Designing a small binder for Endopeptidase La

How can a small protein grip a surface that mixes greasy side chains, charged groups and exposed backbone? Covering nonpolar atoms releases water favorably, but any polar group buried along with them needs a new partner. Endopeptidase La from Mycobacteriales poses this problem to a largely helical, 74-residue minibinder.

Target sequence: MPILPMFPLGTALLPGAGLPLHVFEPRYQQLVHDCMAAPDGPRFGVVLIARGREVGGGEQRNDVGTVARILLDTEIGNGRHVLECVAEERIRVVSWLPDDPYPRAEVEAWPDTGSGPVDLSPLLGSLERLYDLLDRLTEGNAPPPPSPSELPDDPGERLFAIARHVPMGEADRYAVLSTPGPAERLEVLTESVATAIDLASWKLQN

Starting binder: MFLLVIDRLRKKGLSEEEIAEVFDEAVEIKKEEAKRQGALEESQKMEALLKVMEEKGLPDEELKEKYKKKVAFR

Co-folded model of the target and the binder:
């Protein structure tokens, strides 16, 4: 079971997402150095920080996360790094190890379970409605929604790709990340889009 | 956008150490998140970066516009 450097962050990282980071704390400067020297390529795990910021010894951590690969490491002065990363596979934390000096964990890949077709038509309709609202809220400055031809063929991956285009809070994003497969993910994401529609509608009326 | 910020600061004549200082000052604005994480993701610090640039007499209207468009979807 592989041991991975781990980076607890204030964002839930969905597979396929970009992750631009400014790294300044010495223990995480060491994480970057170790990742860039790794023979298997520069990879680390990301988990959303659980609540409890006042707990001594650091943050509380969730056990579902995502592998990030460093695509570009730009060093600026004073040992600071600016990273461009991309999210790869979803993982579960099997066990946390003592920090040395950064968090480390035994992890396993967590692929989707379940199979069979899912009907995305209602979700795609709701997404179109959301983007109409966002276009009005931004007075025509909204980026375009994703083209259907740009989305992955696999239903589970397609739902993660759609989720990357929906505004939501990090707890909701973590709920999407934590779904075991396409059917559950469709259900959770449909709720998140409905919430986003309600919020956007409220902002337009008030 | 971090790389664009770095590029623009280099073109404005800042040294690598001065660029690091701009980024570190933005960390101070976000210090509660920084204390918790040890790093800041772009969505967490771009507003602070733009504020620090303004305070140092280095405003960049193109960066501001790109950020406004991006954050509208948050």
């Amino acid at each position: 079971m592989p041991i991975l450097p781990m980076f607890p962050l204030g964002t839930a990282l969905l597979p396929g997402a970009g992750l631009p980071l400014h790294v300044f704390e010495p223990r995480y400067q060491q994480l970057v150095h170790d990742c860039m020297a790794a023979p298997d390529g520069p990879r680390f795990g990301v988990v959303l920080i659980a609540r409890g910021r006042e707990v001594g010894g650091g943050e509380q951590r969730n056990d579902v996360g995502t592998v990030a690969r460093i695509l570009l490491d730009t060093e600026i002065g004073n040992g600071r790094h600016v990273l461009e990363c991309v999210a790869e596979e979803r993982i579960r934390v099997v066990s946390w190890l003592p920090d040395d000096p950064y968090p480390r964990a035994e992890v396993e890949a967590w692929p989707d379970t379940g199979s069979g077709p899912v009907d995305l038509s209602p979700l795609l309709g709701s997404l179109e409605r959301l983007y109409d609202l966002l276009d009005r809220l931004t007075e025509g400055n909204a980026p375009p929604p994703p083209s259907p031809s740009e989305l992955p063929d696999d239903p589970g991956e397609r739902l993660f790709a759609i989720a990357r285009h929906v505004p939501m809070g990090e707890a909701d994003r973590y709920a999407v990340l934590s779904t075991p497969g396409p059917a559950e993910r469709l259900e959770v994401l449909t709720e998140s889009v409905a919430t986003a529609i309600d919020l956007a509608s409220w902002k337009l009326q008030n | 956008m971090f790389l664009l910020v770095i590029d623009r600061l280099r073109k404005k004549g800042l040294s690598e150490e001065e660029i690091a200082e701009v980024f570190d000052e933005a960390v101070e604005i976000k210090k509660e998140e920084a204390k918790r994480q040890g790093a800041l993701e772009e969505s967490q610090k771009m507003e602070a970066l733009l504020k620090v640039m303004e305070e140092k007499g280095l405003p960049d209207e193109e960066l501001k516009e790109k950020y406004k468009k991006k954050v509208a979807f948050r």

All structures here are predicted, and every verdict on binding is computed from their interfaces rather than measured. Each mutant is built on the running best and compared with it.

1. F73V changes a ring in the binder's fourth helix that rests against target Y131, L134 and P143. The change is predicted to be roughly affinity-neutral, and the starting design remains the running best. Valine reaches Y131 and P143 but not L134, so this patch appears to tolerate a smaller nonpolar group.

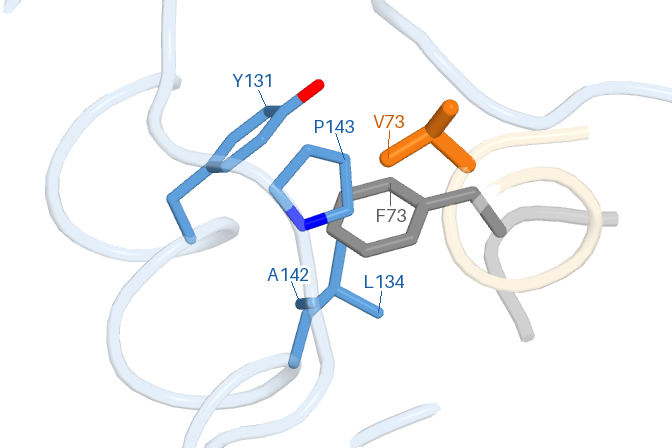
F73V beside target Y131, L134 and P143, with the old side chain gray, the new one orange and target residues blue. Here and below, any dashes link polar atoms that lie close in one sampled model; a bond that most other predictions lack is treated as absent in the text.

2. A20N replaces a methyl group in the binder's second helix that fits against target I76, G77 and N78. The modelled binder is likely looser than the running best. It has no dependable placement on the target; plausibly, a larger, polar side chain cannot fit where the chains approach so closely.

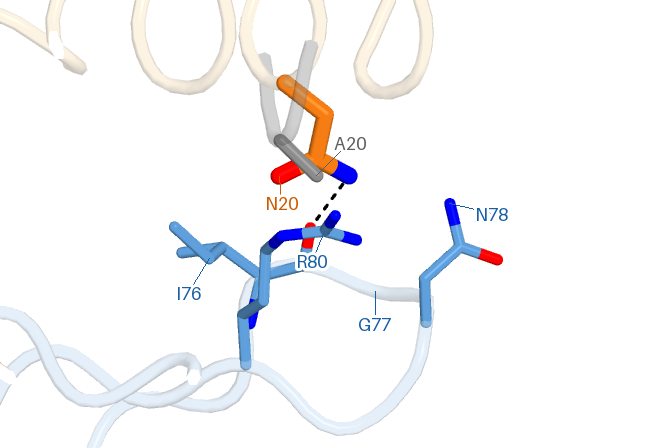
A20N with target I76, G77, N78 and R80.

3. D24Y alters the second-helix aspartate that forms a salt bridge with target R80. The binder's predicted grip loosens. How this mutant sits is uncertain, but tyrosine adds bulk and removes the charge that complements arginine, and either could be costly.

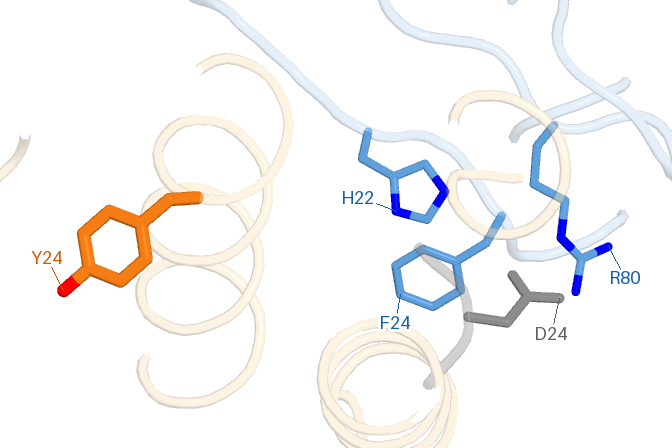
D24Y, overlaid on the earlier design's pose, with target H22, F24 and R80.

4. E16N and I29L both lie in the second helix. Binder E16 makes a backbone hydrogen bond with target G77, while I29 has no lasting target contact. This mutant is expected to gain affinity and becomes the running best. N16 keeps the bond, L29 stays off the interface, and binder L3 loses touch with target T74. These contacts do not explain the gain, and neither change can claim it alone.

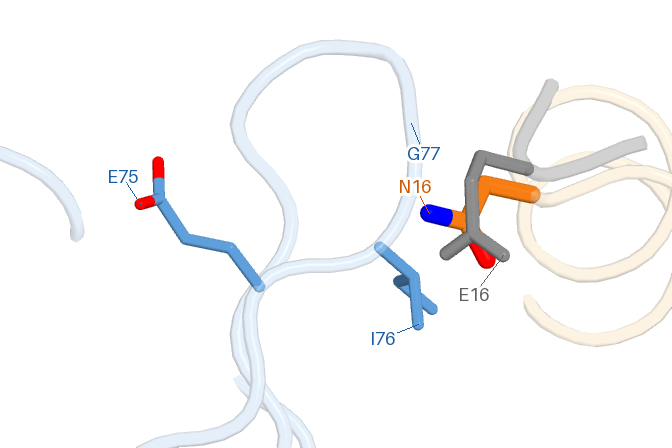
E16N with target E75, I76 and G77.

5. E42D shortens a residue in the binder's third helix that lies against target P20 and bonds to it backbone to backbone. The change is computed to reduce affinity and is dropped. Aspartate still touches P20, but the hydrogen bond disappears. Since the charge is unchanged, a shift in the local backbone is the likelier cause.

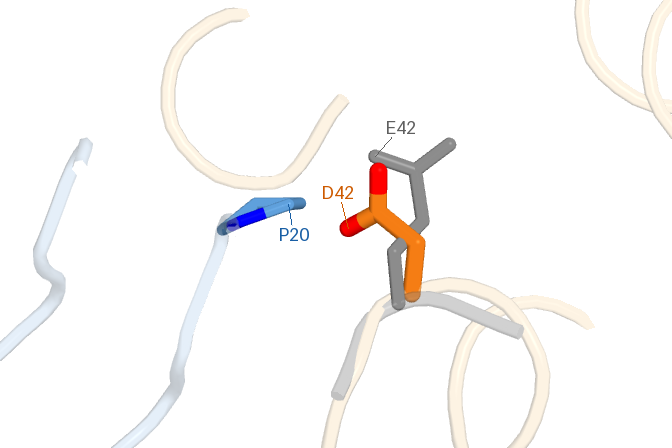
E42D beside target P20.

6. F23Y adds a hydroxyl to a second-helix ring nestled against target H22, I76 and V82, while E42N replaces the binder's partner for P20. Predicted binding is far looser than in the running best. No reliable complex emerges. Burying a hydroxyl or disturbing the bond to P20 could each be responsible.

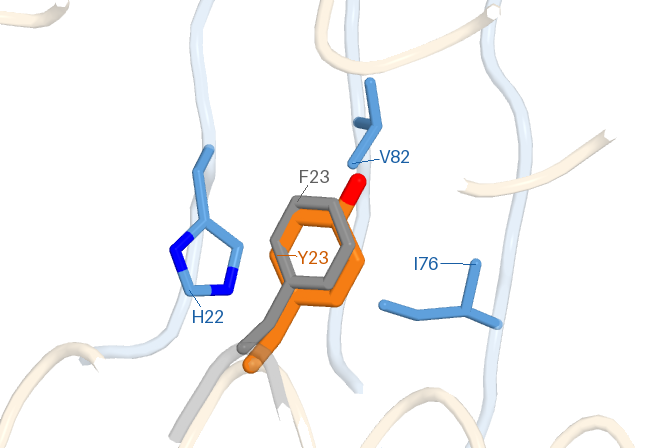
F23Y with target H22, I76 and V82.

7. V27A trims a second-helix contact with target F24, and E41R changes a residue in the binder's short strand that only grazes target T11, L19, P20 and L21. The modelled grip weakens. R41 hydrogen-bonds to the backbone of target G10 and leans on T11 and L19, but A27 scarcely reaches F24, and binder A39 loses target L21. The lost packing may outweigh the new bond, though the changes are not separated.

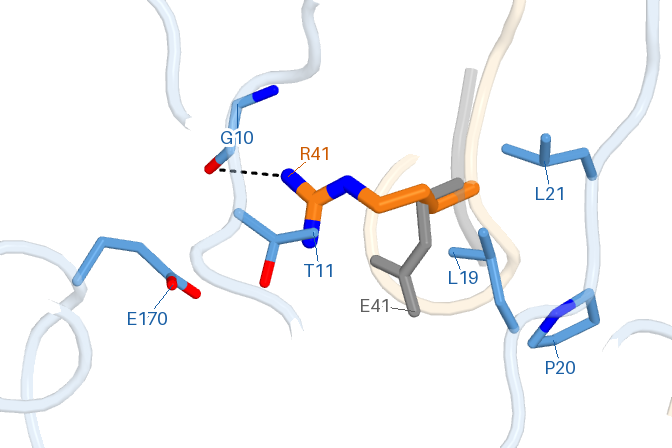
E41R with target G10, T11, L19, P20, L21 and E170.

8. E33A changes a second-helix residue with no persistent target contact, and R74F changes the binder's last residue, which brushes target P167 and M168. The mutant is predicted to lose affinity. A33 stays clear and F74 settles against P167, but the backbone bond from binder E42 to target P20 is lost. That loss may matter, although these contacts do not show which change causes it.

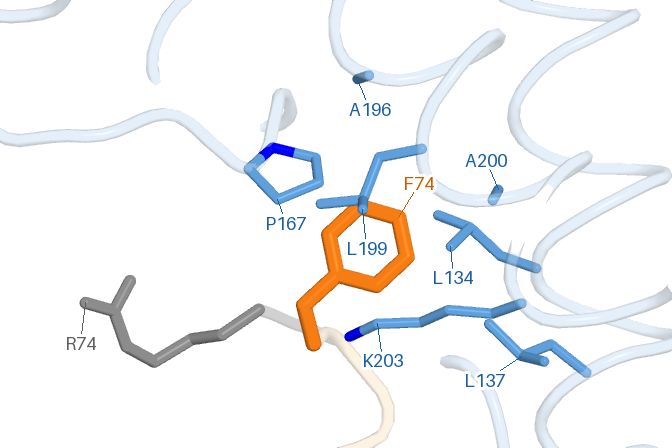
R74F with target L134, L137, P167 and nearby residues.

9. L3F enlarges a first-helix residue touching target E84, and D24N neutralizes the binder's partner for R80. The pair is predicted to reduce affinity sharply. With no trustworthy pose to inspect, crowding by the new ring and loss of the salt bridge both remain possible explanations.

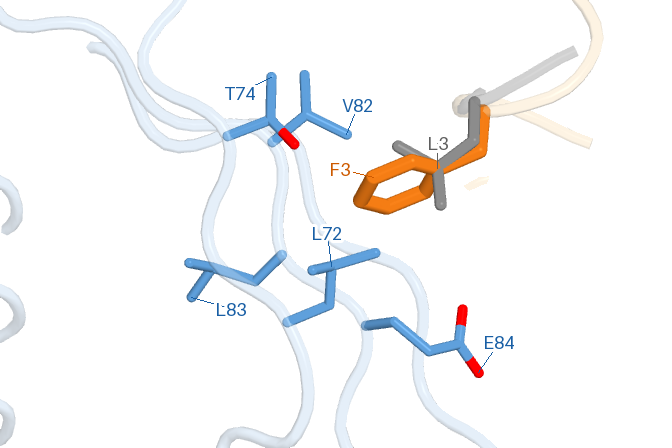
L3F with target L72, T74, V82 and E84.

10. A34Y enlarges a second-helix residue that just reaches target F24, and E41L replaces the strand glutamate skimming target T11 and L19 through L21. Binding is likely looser than in the running best, by the prediction. L41 lies against target G10, T11 and L21, but Y34 finds no stable partner, and the E42 bond to target P20 goes again. Extra nonpolar contact may not repay a disturbed backbone pairing.

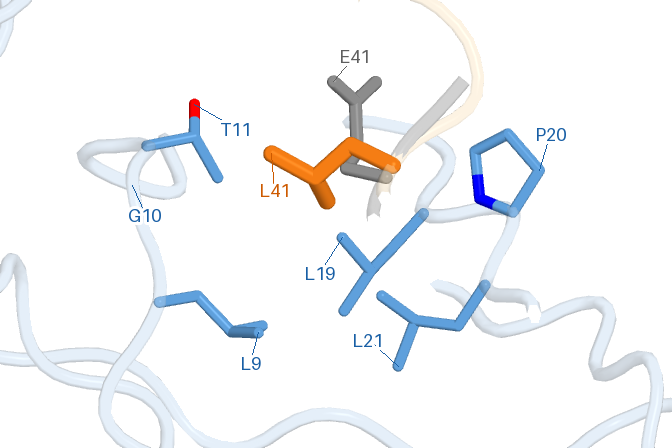
E41L with target G10, T11, L19, P20 and L21.

11. N16L and A20I change the binder residue bonded to the backbone of target G77 and the alanine touching I76 and G77. The computed grip loosens greatly. The binder's position is unresolved. As with A20N, crowding at position 20 is plausible, but N16L may contribute.

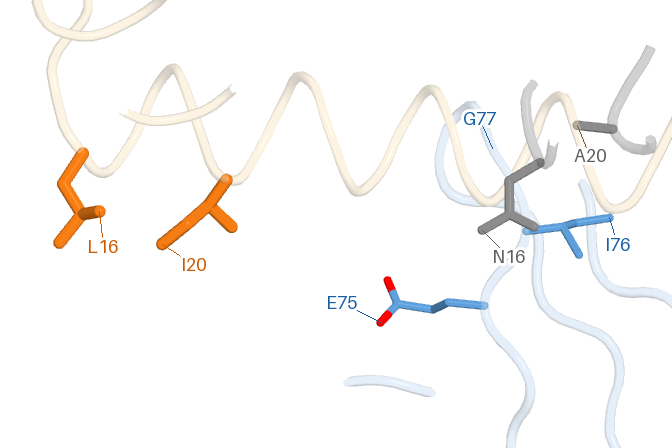
A20I and N16L, overlaid on the earlier design's pose, with target E75, I76 and G77.

12. Q37R replaces a second-helix glutamine that hydrogen-bonds to the backbone of target G10 and touches I49. The mutant is expected to lose affinity. Arginine holds no consistent contact, binder L40 leaves target F24, and the E42 bond to target P20 breaks. Glutamine's compact, neutral amide probably helps seat this whole stretch.

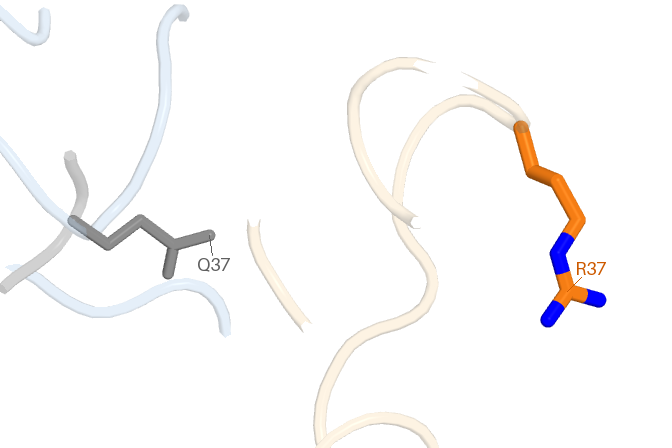
Q37R, with the old binder overlaid on the new pose and no target residue near enough to draw.

13. D24N, now alone, converts the carboxylate paired with target R80 into an amide. The change is predicted to be strongly affinity-reducing. No convincing pose remains. Asparagine nearly matches aspartate in size, so charge is probably what matters, consistent with D24Y. This change could by itself account for mutant 9, leaving the effect of L3F unknown.

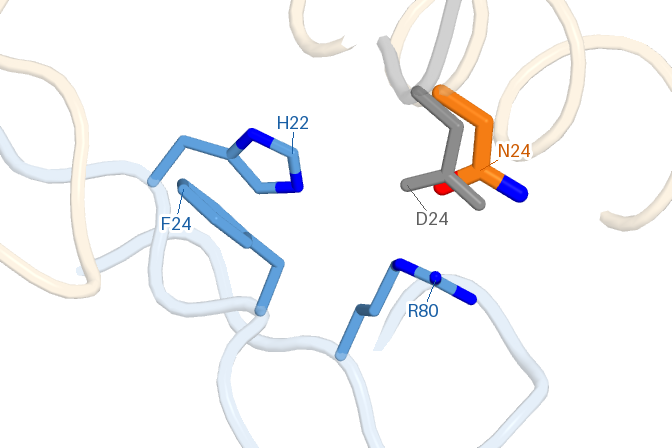
D24N with target H22, F24 and R80.

14. F2Y adds a hydroxyl to the first-helix ring covering target P20, L21, H22 and V82. The modelled binder is likely tighter than the running best and takes its place. Tyrosine keeps the same partners, so the site seems to accept either ring, but the contacts offer no reason for the gain.

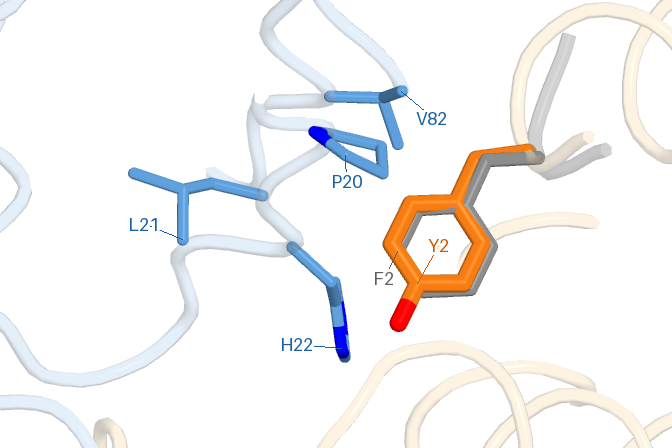
F2Y with target P20, L21, H22 and V82.

15. Y2F restores phenylalanine against that same patch, and E41T removes a strand glutamate that now sits near target E170. The predicted grip tightens, making this the running best. F2 keeps the ring's contacts, T41 only skims the target, and binder A34 and Q37 gain target F24 and L9, respectively. This design differs from mutant 4 only by E41T, so threonine earns the gain over that design. It may relieve repulsion from E170, and its branched side chain suits a strand.

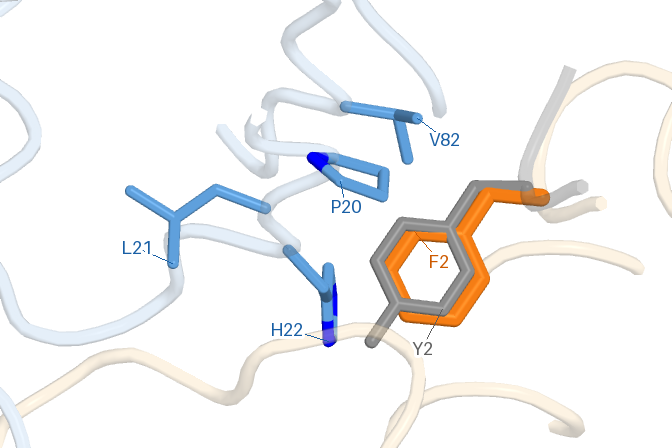
Y2F with target P20, L21, H22 and V82.

16. E33A again changes a binder residue without a lasting target contact, while F73M replaces the ring against target Y131, L134 and P143. The mutant is expected to keep about the same affinity, so the running best stands. Methionine reaches the same partners and A33 stays off the interface. As with F73V, nonpolar character appears sufficient at position 73.

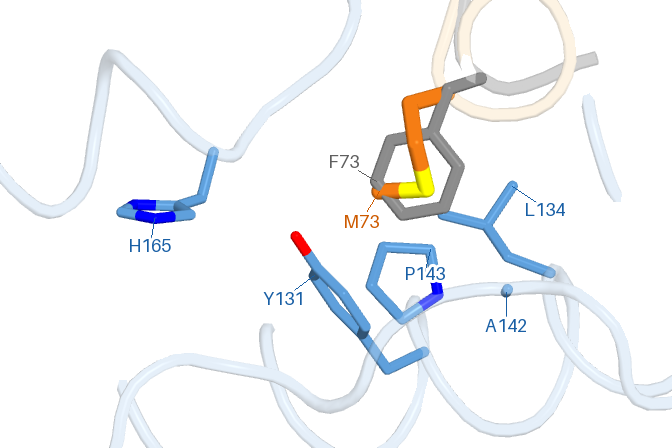
F73M with target Y131, L134, P143 and H165.

The best design overall is mutant 15, which carries E16N, I29L and E41T. Its interface is modelled with confidence, and it is predicted to bind far better than the starting design.

Final binder: MFLLVIDRLRKKGLSNEEIAEVFDEAVELKKEEAKRQGALTESQKMEALLKVMEEKGLPDEELKEKYKKKVAFR

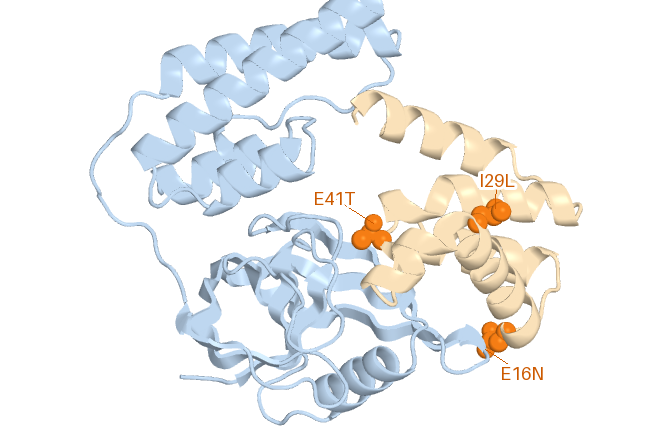
The final complex, with the target pale blue, the binder pale orange and side chains that differ from the start as orange spheres.

What does this target want? The predictions favor a nonpolar face, built from binder F2, I6, I19, F23 and V27, over target P20, H22, F24, I76 and V82. Position 2 accepts phenylalanine or tyrosine, and position 73 accepts several nonpolar shapes. The clearest polar preferences are a negative charge at binder position 24, opposite target R80, and glutamine at 37, reaching the backbone of target G10.

The favored designs also pair the backbones of binder G38, L40 and E42 with the target stretch from P20 to E25. Within that segment, glutamate suits position 42 better than aspartate, and small, uncharged threonine suits 41. The predictions argue against enlarging binder A20, neutralizing D24, or adding side-chain contacts at the expense of this backbone pairing.